User: The target is large ribosomal subunit protein uL24 from an unclassified Acidobacteriota bacterium: MPRRINIRKNDQVYVISGKDRGKTGRVMLVLPREEKVLVEGVNMVKKAVKSNPQKNVKGGLVESERPLHISNVAIVCPETNAPSRVRRKTLQDGSRVRVAAKSGATLDKV

The starting minibinder has 75 residues: GEDEDGEETEADLKRDVELAKDRSETAFEMMEKQPERKKDFIEFLHVYKDLYKMYGSEKAKKLYEENKARLAAAQ

A model of the two together, with the target as the first chain:
């Protein structure tokens, strides 16, 4: 049974725990079955890659983001710039949006 | 507030299918740049399959088949 994940691509998130605790970054990709996210510049690991002249890629060690479990991040409210839990609410026209629980700020449509 | 789980469930299904499509496109692009991210793309094959099996979404079934073929062609 898939669990609803409140984190979306392009959200700003704060890292709650681990080696990157205190960092923030933009969500690049949500992996819903693993319940993980890729966050720009966070949880970097080095990987060896082969050269790819067609894409002008040099071989060697490169850094790339490793997925983080969603329990280790919190969405940053755009109005308060502080981590917040996410709630959903139904607008008068019947649409549903995500809001920051602390401030009520709308998180959708940035 | 919300009053009906059925209406919310249908809207959530539609949104989940659209999100999975957008996310799988992003994952495919990342895999093209970094082939080691293939497992991230494969995650969305499983997502599409779950959306079809649990909720009967025919769009998810079609997306599964299309993206499975895209993966095979990319190898």

Where do they meet?

Expert: Two binder helices cover a hydrophobic strand surface formed by target Met28, Leu29, Val30, Leu31 and Leu38. Around it lie charged target residues, including Arg4, Arg8, Lys9, Arg33 and Glu65. Every structure and outcome here is computed, not measured. Each round compares one binder mutation with the reference, the best design so far.

User: What does p.Glu2Pro do?

Expert: Glu2, in the binder's opening loop, has no steady target contact. Proline is predicted to be tolerated, with no gain, and finds no partner either.

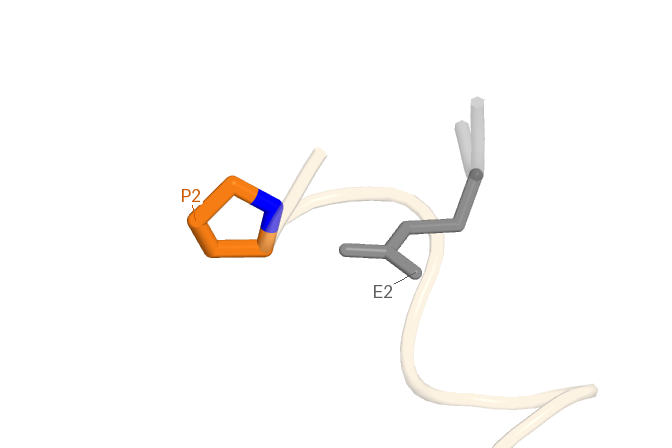
p.Glu2Pro overlaid, with the old side chain gray and the new orange; target residues, blue in close-ups, are too distant to appear. In every panel, a dashed line is a polar contact in that particular model; only those that persist from model to model count as bonds in the text.

User: And p.Arg23Lys, in helix 1?

Expert: Arg23 lies against target Leu29 and Val30, near the like-charged Arg8. Lysine ranks far worse. It yields no reliable pose, so contacts cannot explain the drop.

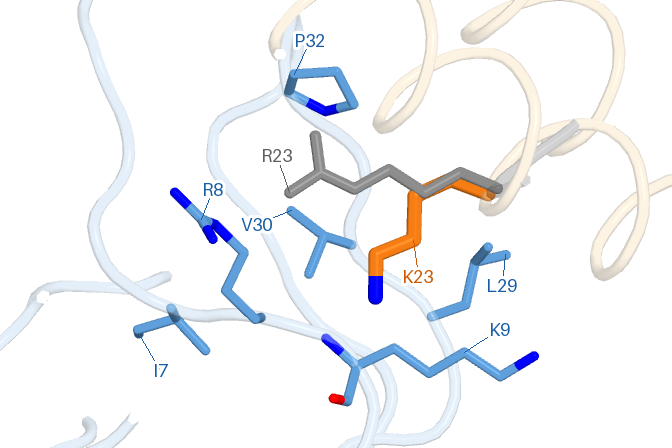
p.Arg23Lys laid onto the reference pose, near target Arg8, Leu29 and Val30.

User: What about p.Arg23Asn?

Expert: This replaces the same arginine beside target Leu29 and Val30. It ranks better and becomes the reference. Asn23 keeps the Leu29 contact and hydrogen-bonds to the Val30 backbone. That bond, and less repulsion from target Arg8, probably account for the gain.

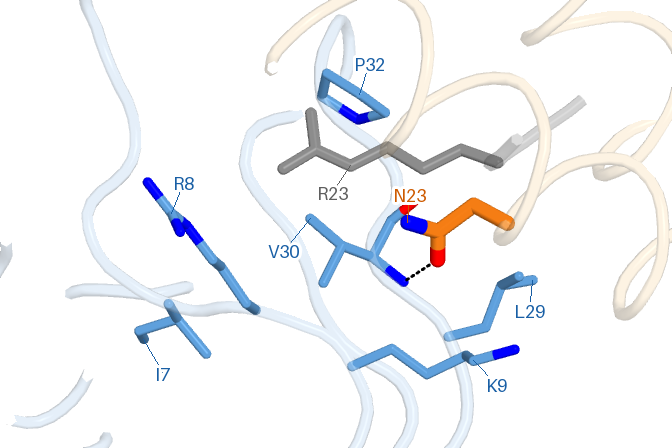
p.Arg23Asn beside target Arg8, Leu29 and Val30.

User: How does p.Phe44Ile fare in helix 2?

Expert: Phe44 rests on target Leu29 and Pro32. Isoleucine is expected to hurt. It only grazes target Val30 and Pro32, and binder Val47 loses target Arg33, suggesting that the ring's reach matters.

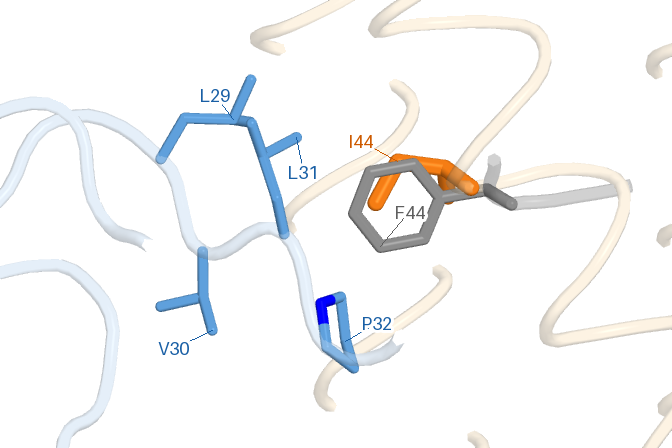
p.Phe44Ile with target Leu29 through Pro32.

User: And p.Leu19Tyr?

Expert: Leu19, in helix 1, leans on target Arg8. The ranking holds steady. Tyrosine keeps that contact and adds a hydrogen bond to Arg8, perhaps merely replacing one made with water.

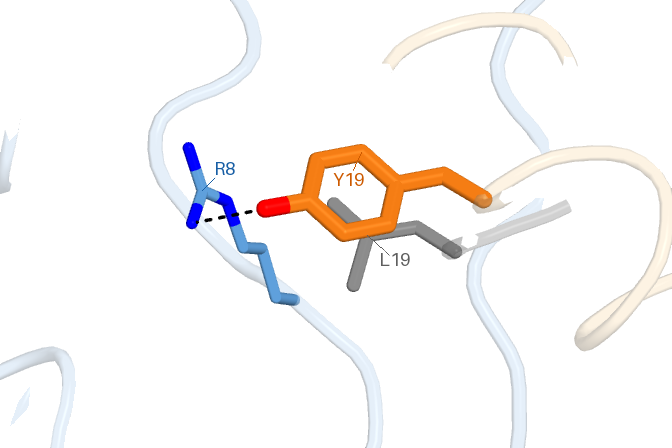
p.Leu19Tyr beside target Arg8.

User: What happens with p.Asn23Leu?

Expert: Asn23 touches target Leu29 and bonds to the Val30 backbone. Leucine is predicted to be severely damaging, and the binder's placement becomes uncertain. A likely reason is that leucine's side chain cannot hydrogen-bond.

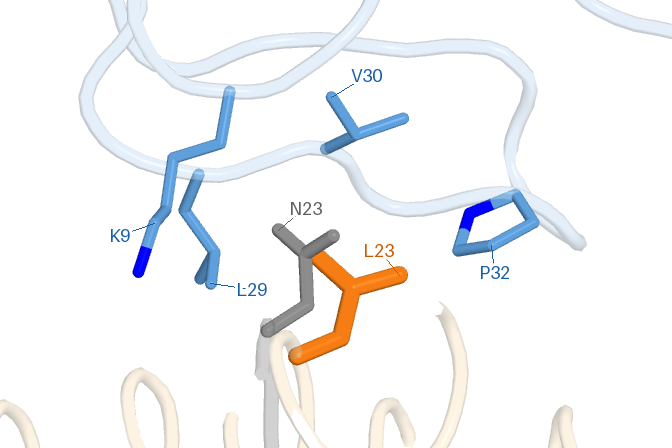
p.Asn23Leu laid onto the reference pose, near target Leu29 and Val30.

User: And p.Phe44Gln?

Expert: This removes the ring from target Leu29 and Pro32, and it ranks worse. Glutamine bonds to the target's Val30 backbone, but binder Val47 again loses target Arg33. A polar bond apparently cannot replace the aromatic packing.

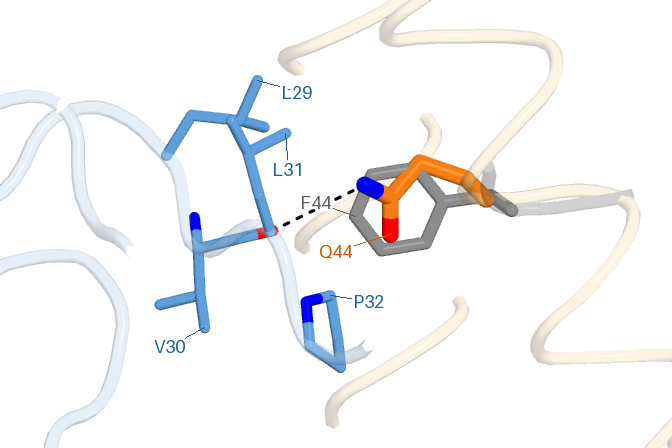
p.Phe44Gln with target Leu29 through Pro32.

User: What does p.Gly6Tyr change?

Expert: Gly6, in the opening loop, has no lasting target partner. The variant ranks about level, although tyrosine reaches target Arg96. Contact from a presumably mobile loop may be worth little.

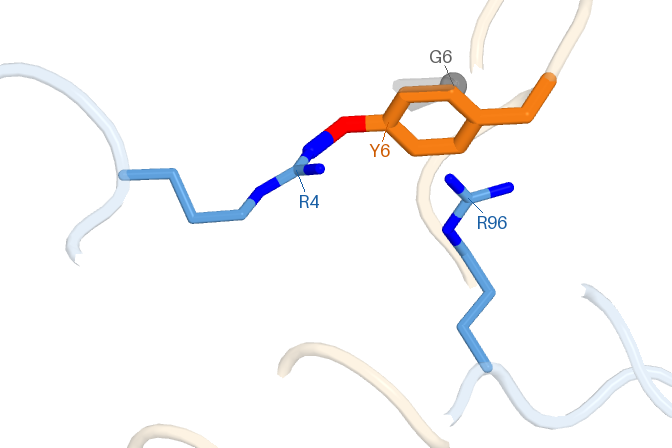
p.Gly6Tyr near target Arg4 and Arg96.

User: How about p.Glu43Ala, in helix 2?

Expert: Glu43 lies along target Leu31, Pro32 and Arg33, bonding to the Arg33 backbone near the like-charged Glu34. Alanine is predicted to be tolerated, leaving the reference unchanged. It only brushes Arg33, so relief from repulsion may offset the lost contacts.

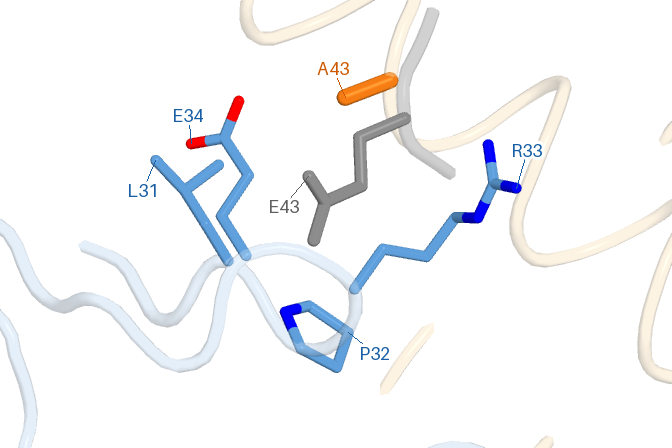
p.Glu43Ala with target Leu31 through Glu34.

User: And p.Ala11Glu?

Expert: Ala11, in helix 1, touches target Ser95. The ranking hardly moves. Glutamate holds no steady contact, while binder Thr26 settles against target Lys9. The Ser95 contact seems dispensable.

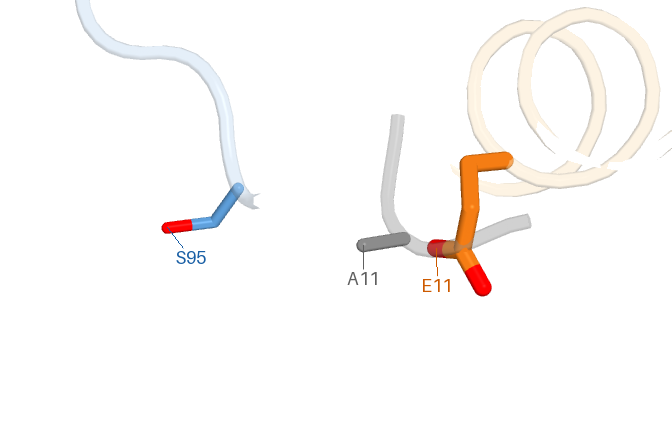
p.Ala11Glu near target Ser95.

User: What comes of p.Asp40Trp?

Expert: Asp40, in helix 2, meets target Leu31. Tryptophan ranks about the same and is not kept. It spreads across target Leu29, Leu31, Leu38 and Pro67, so the contacts leave the lack of gain unexplained.

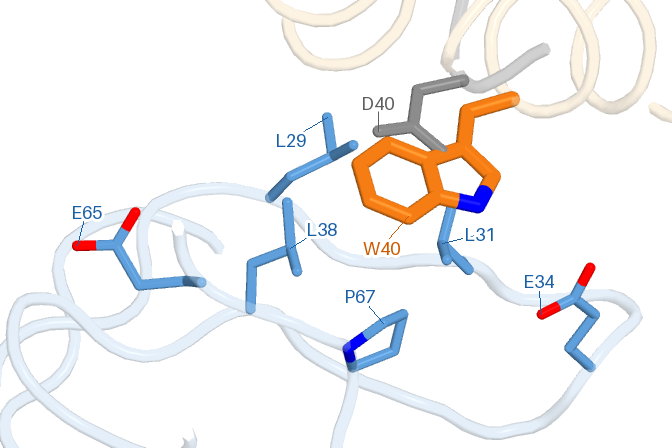
p.Asp40Trp among target Leu29, Leu31, Leu38 and Pro67.

User: And p.Arg15Val?

Expert: Arg15, in helix 1, bonds to the target's Arg96 backbone and sits near target Arg8. Valine is expected neither to help nor to hurt. It just skims Arg8, possibly trading the bond for less repulsion.

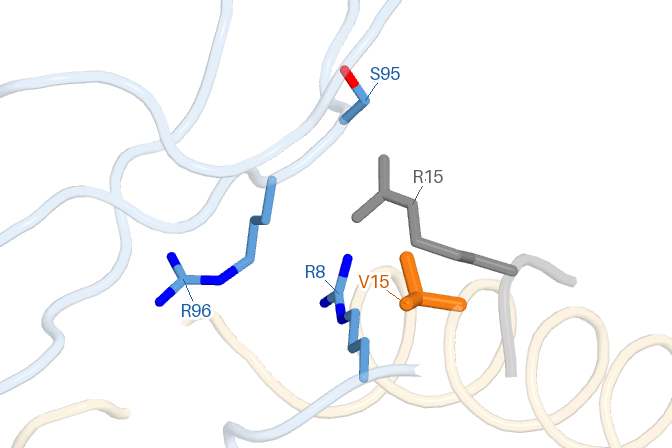
p.Arg15Val near target Arg8, Ser95 and Arg96.

User: What about p.Glu7Phe?

Expert: Glu7, in the opening loop, scarcely reaches target Arg96. Phenylalanine leaves the ranking much as it is. Binder Glu43 gains a bond to the target's Glu34 backbone, but the ring itself finds no steady partner.

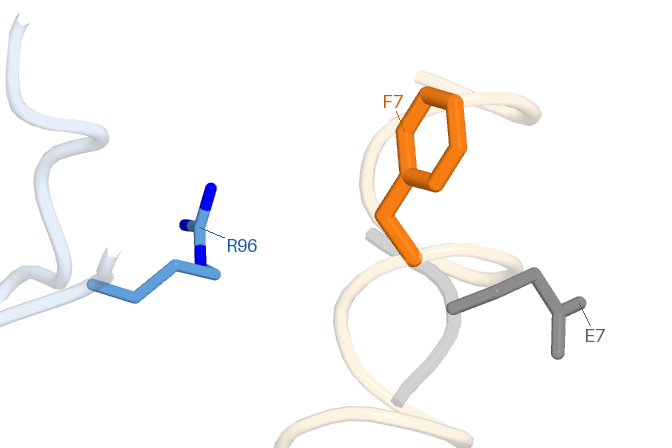
p.Glu7Phe near target Arg96.

User: And p.Glu8Tyr?

Expert: Glu8, in the same loop, forms a salt bridge with target Arg4. Tyrosine is predicted to be advantageous and joins Asn23 in the reference. It has no stable target contact. Binder Glu43 gains the bond to the target's Glu34 backbone, but that also appears with p.Glu7Phe, so the cause is unclear.

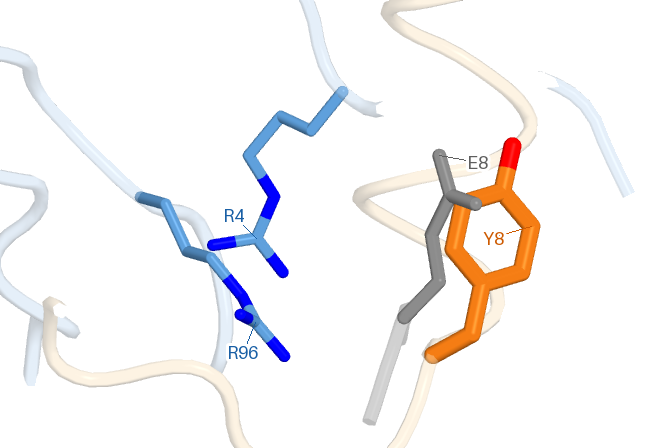
p.Glu8Tyr near target Arg4 and Arg96.

User: How does p.Leu19Asp compare?

Expert: Leu19 still rests against target Arg8. Aspartate ranks level with the reference. It forms a salt bridge with Arg8, perhaps offset by binder Asp5 and Glu7 losing their links to target Arg4 and Arg96.

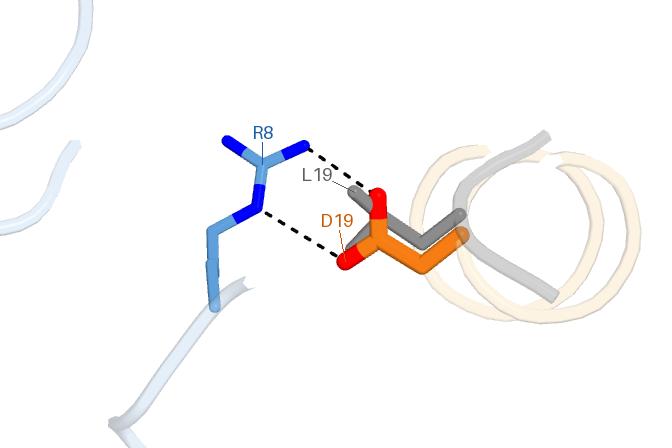
p.Leu19Asp beside target Arg8.

User: And p.Glu43Ile?

Expert: Glu43 now lines target Leu31 through Arg33 and bonds to the Arg33 and Glu34 backbones. Isoleucine ranks far worse. It touches target Leu31, Arg33 and Glu34 without those bonds, while binder Val47 loses target Pro32 and binder Asp5 loses target Arg4. Since alanine is tolerated in an earlier reference, isoleucine's branched bulk may matter more than the missing bonds.

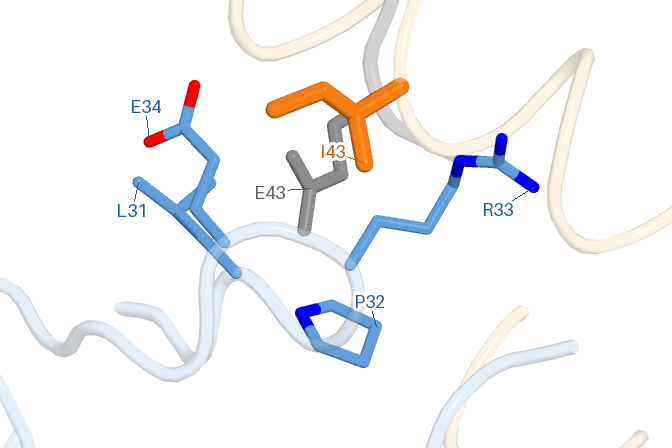
p.Glu43Ile with target Leu31 through Glu34.

User: What does p.Asp40Phe do?

Expert: Asp40 touches only target Leu31. Phenylalanine is expected to help and enters the reference. It covers target Leu29, Leu31, Leu38 and Pro67, though binder Phe44 gives up Leu31. A nonpolar ring plausibly suits this patch better than a charge. Tryptophan reaches the same residues without benefit, so ring size or the changed reference may matter.

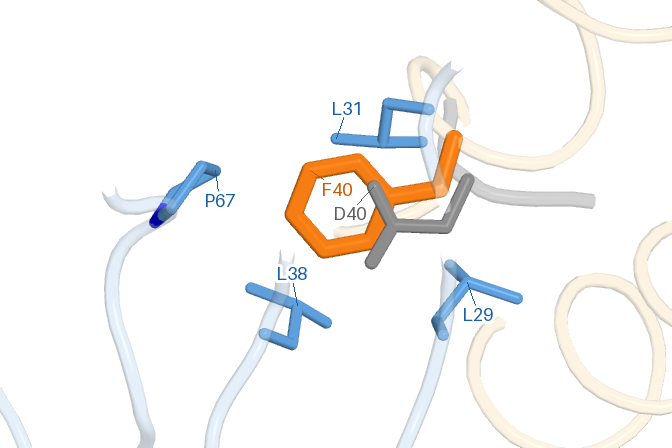
p.Asp40Phe among target Leu29, Leu31, Leu38 and Pro67.

User: And p.Asp22Gln?

Expert: Asp22, in helix 1, forms a salt bridge with target Lys9. Glutamine is predicted to be tolerated but is not kept. It makes only glancing contact with Lys9, and binder Glu43 loses target Pro32 and the Glu34 backbone bond, suggesting that none of these links is essential.

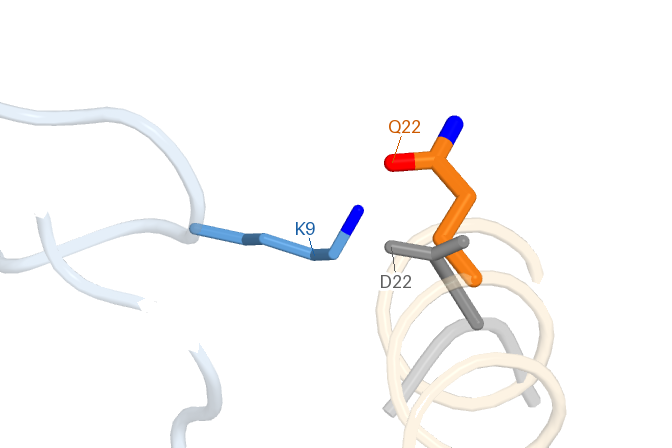
p.Asp22Gln beside target Lys9.

User: Which design ranks best overall?

Expert: The one carrying p.Glu8Tyr, p.Arg23Asn and p.Asp40Phe ranks far better than the start, with a confidently predicted interface: GEDEDGEYTEADLKRDVELAKDNSETAFEMMEKQPERKKFFIEFLHVYKDLYKMYGSEKAKKLYEENKARLAAAQ

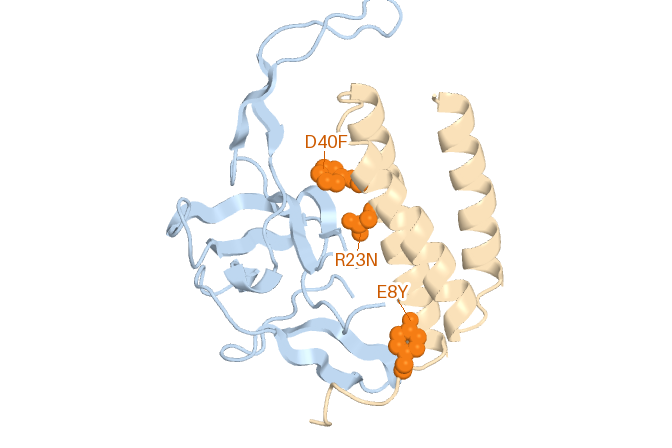
The final complex, with the target pale blue, the binder pale orange and the changed side chains as orange spheres.

User: What does this target want from a binder?

Expert: The predictions favor nonpolar cover around target Leu29, Leu31, Pro32 and Leu38, supplied by phenylalanines at binder positions 40 and 44. At position 23 they favor asparagine, a small neutral side chain that bonds to the target's Val30 backbone. Position 43 accepts glutamate or alanine. Binder Met30 adds packing, and binder Arg37 and Asp50 pair with target Glu65 and Arg33, though no round tests those three positions.

The predictions argue against arginine and especially lysine or leucine at 23, isoleucine at 43, and isoleucine or glutamine at 44. The opening loop and early helix 1 are largely indifferent to the mutations tried, apart from an unexplained preference for tyrosine over glutamate at 8.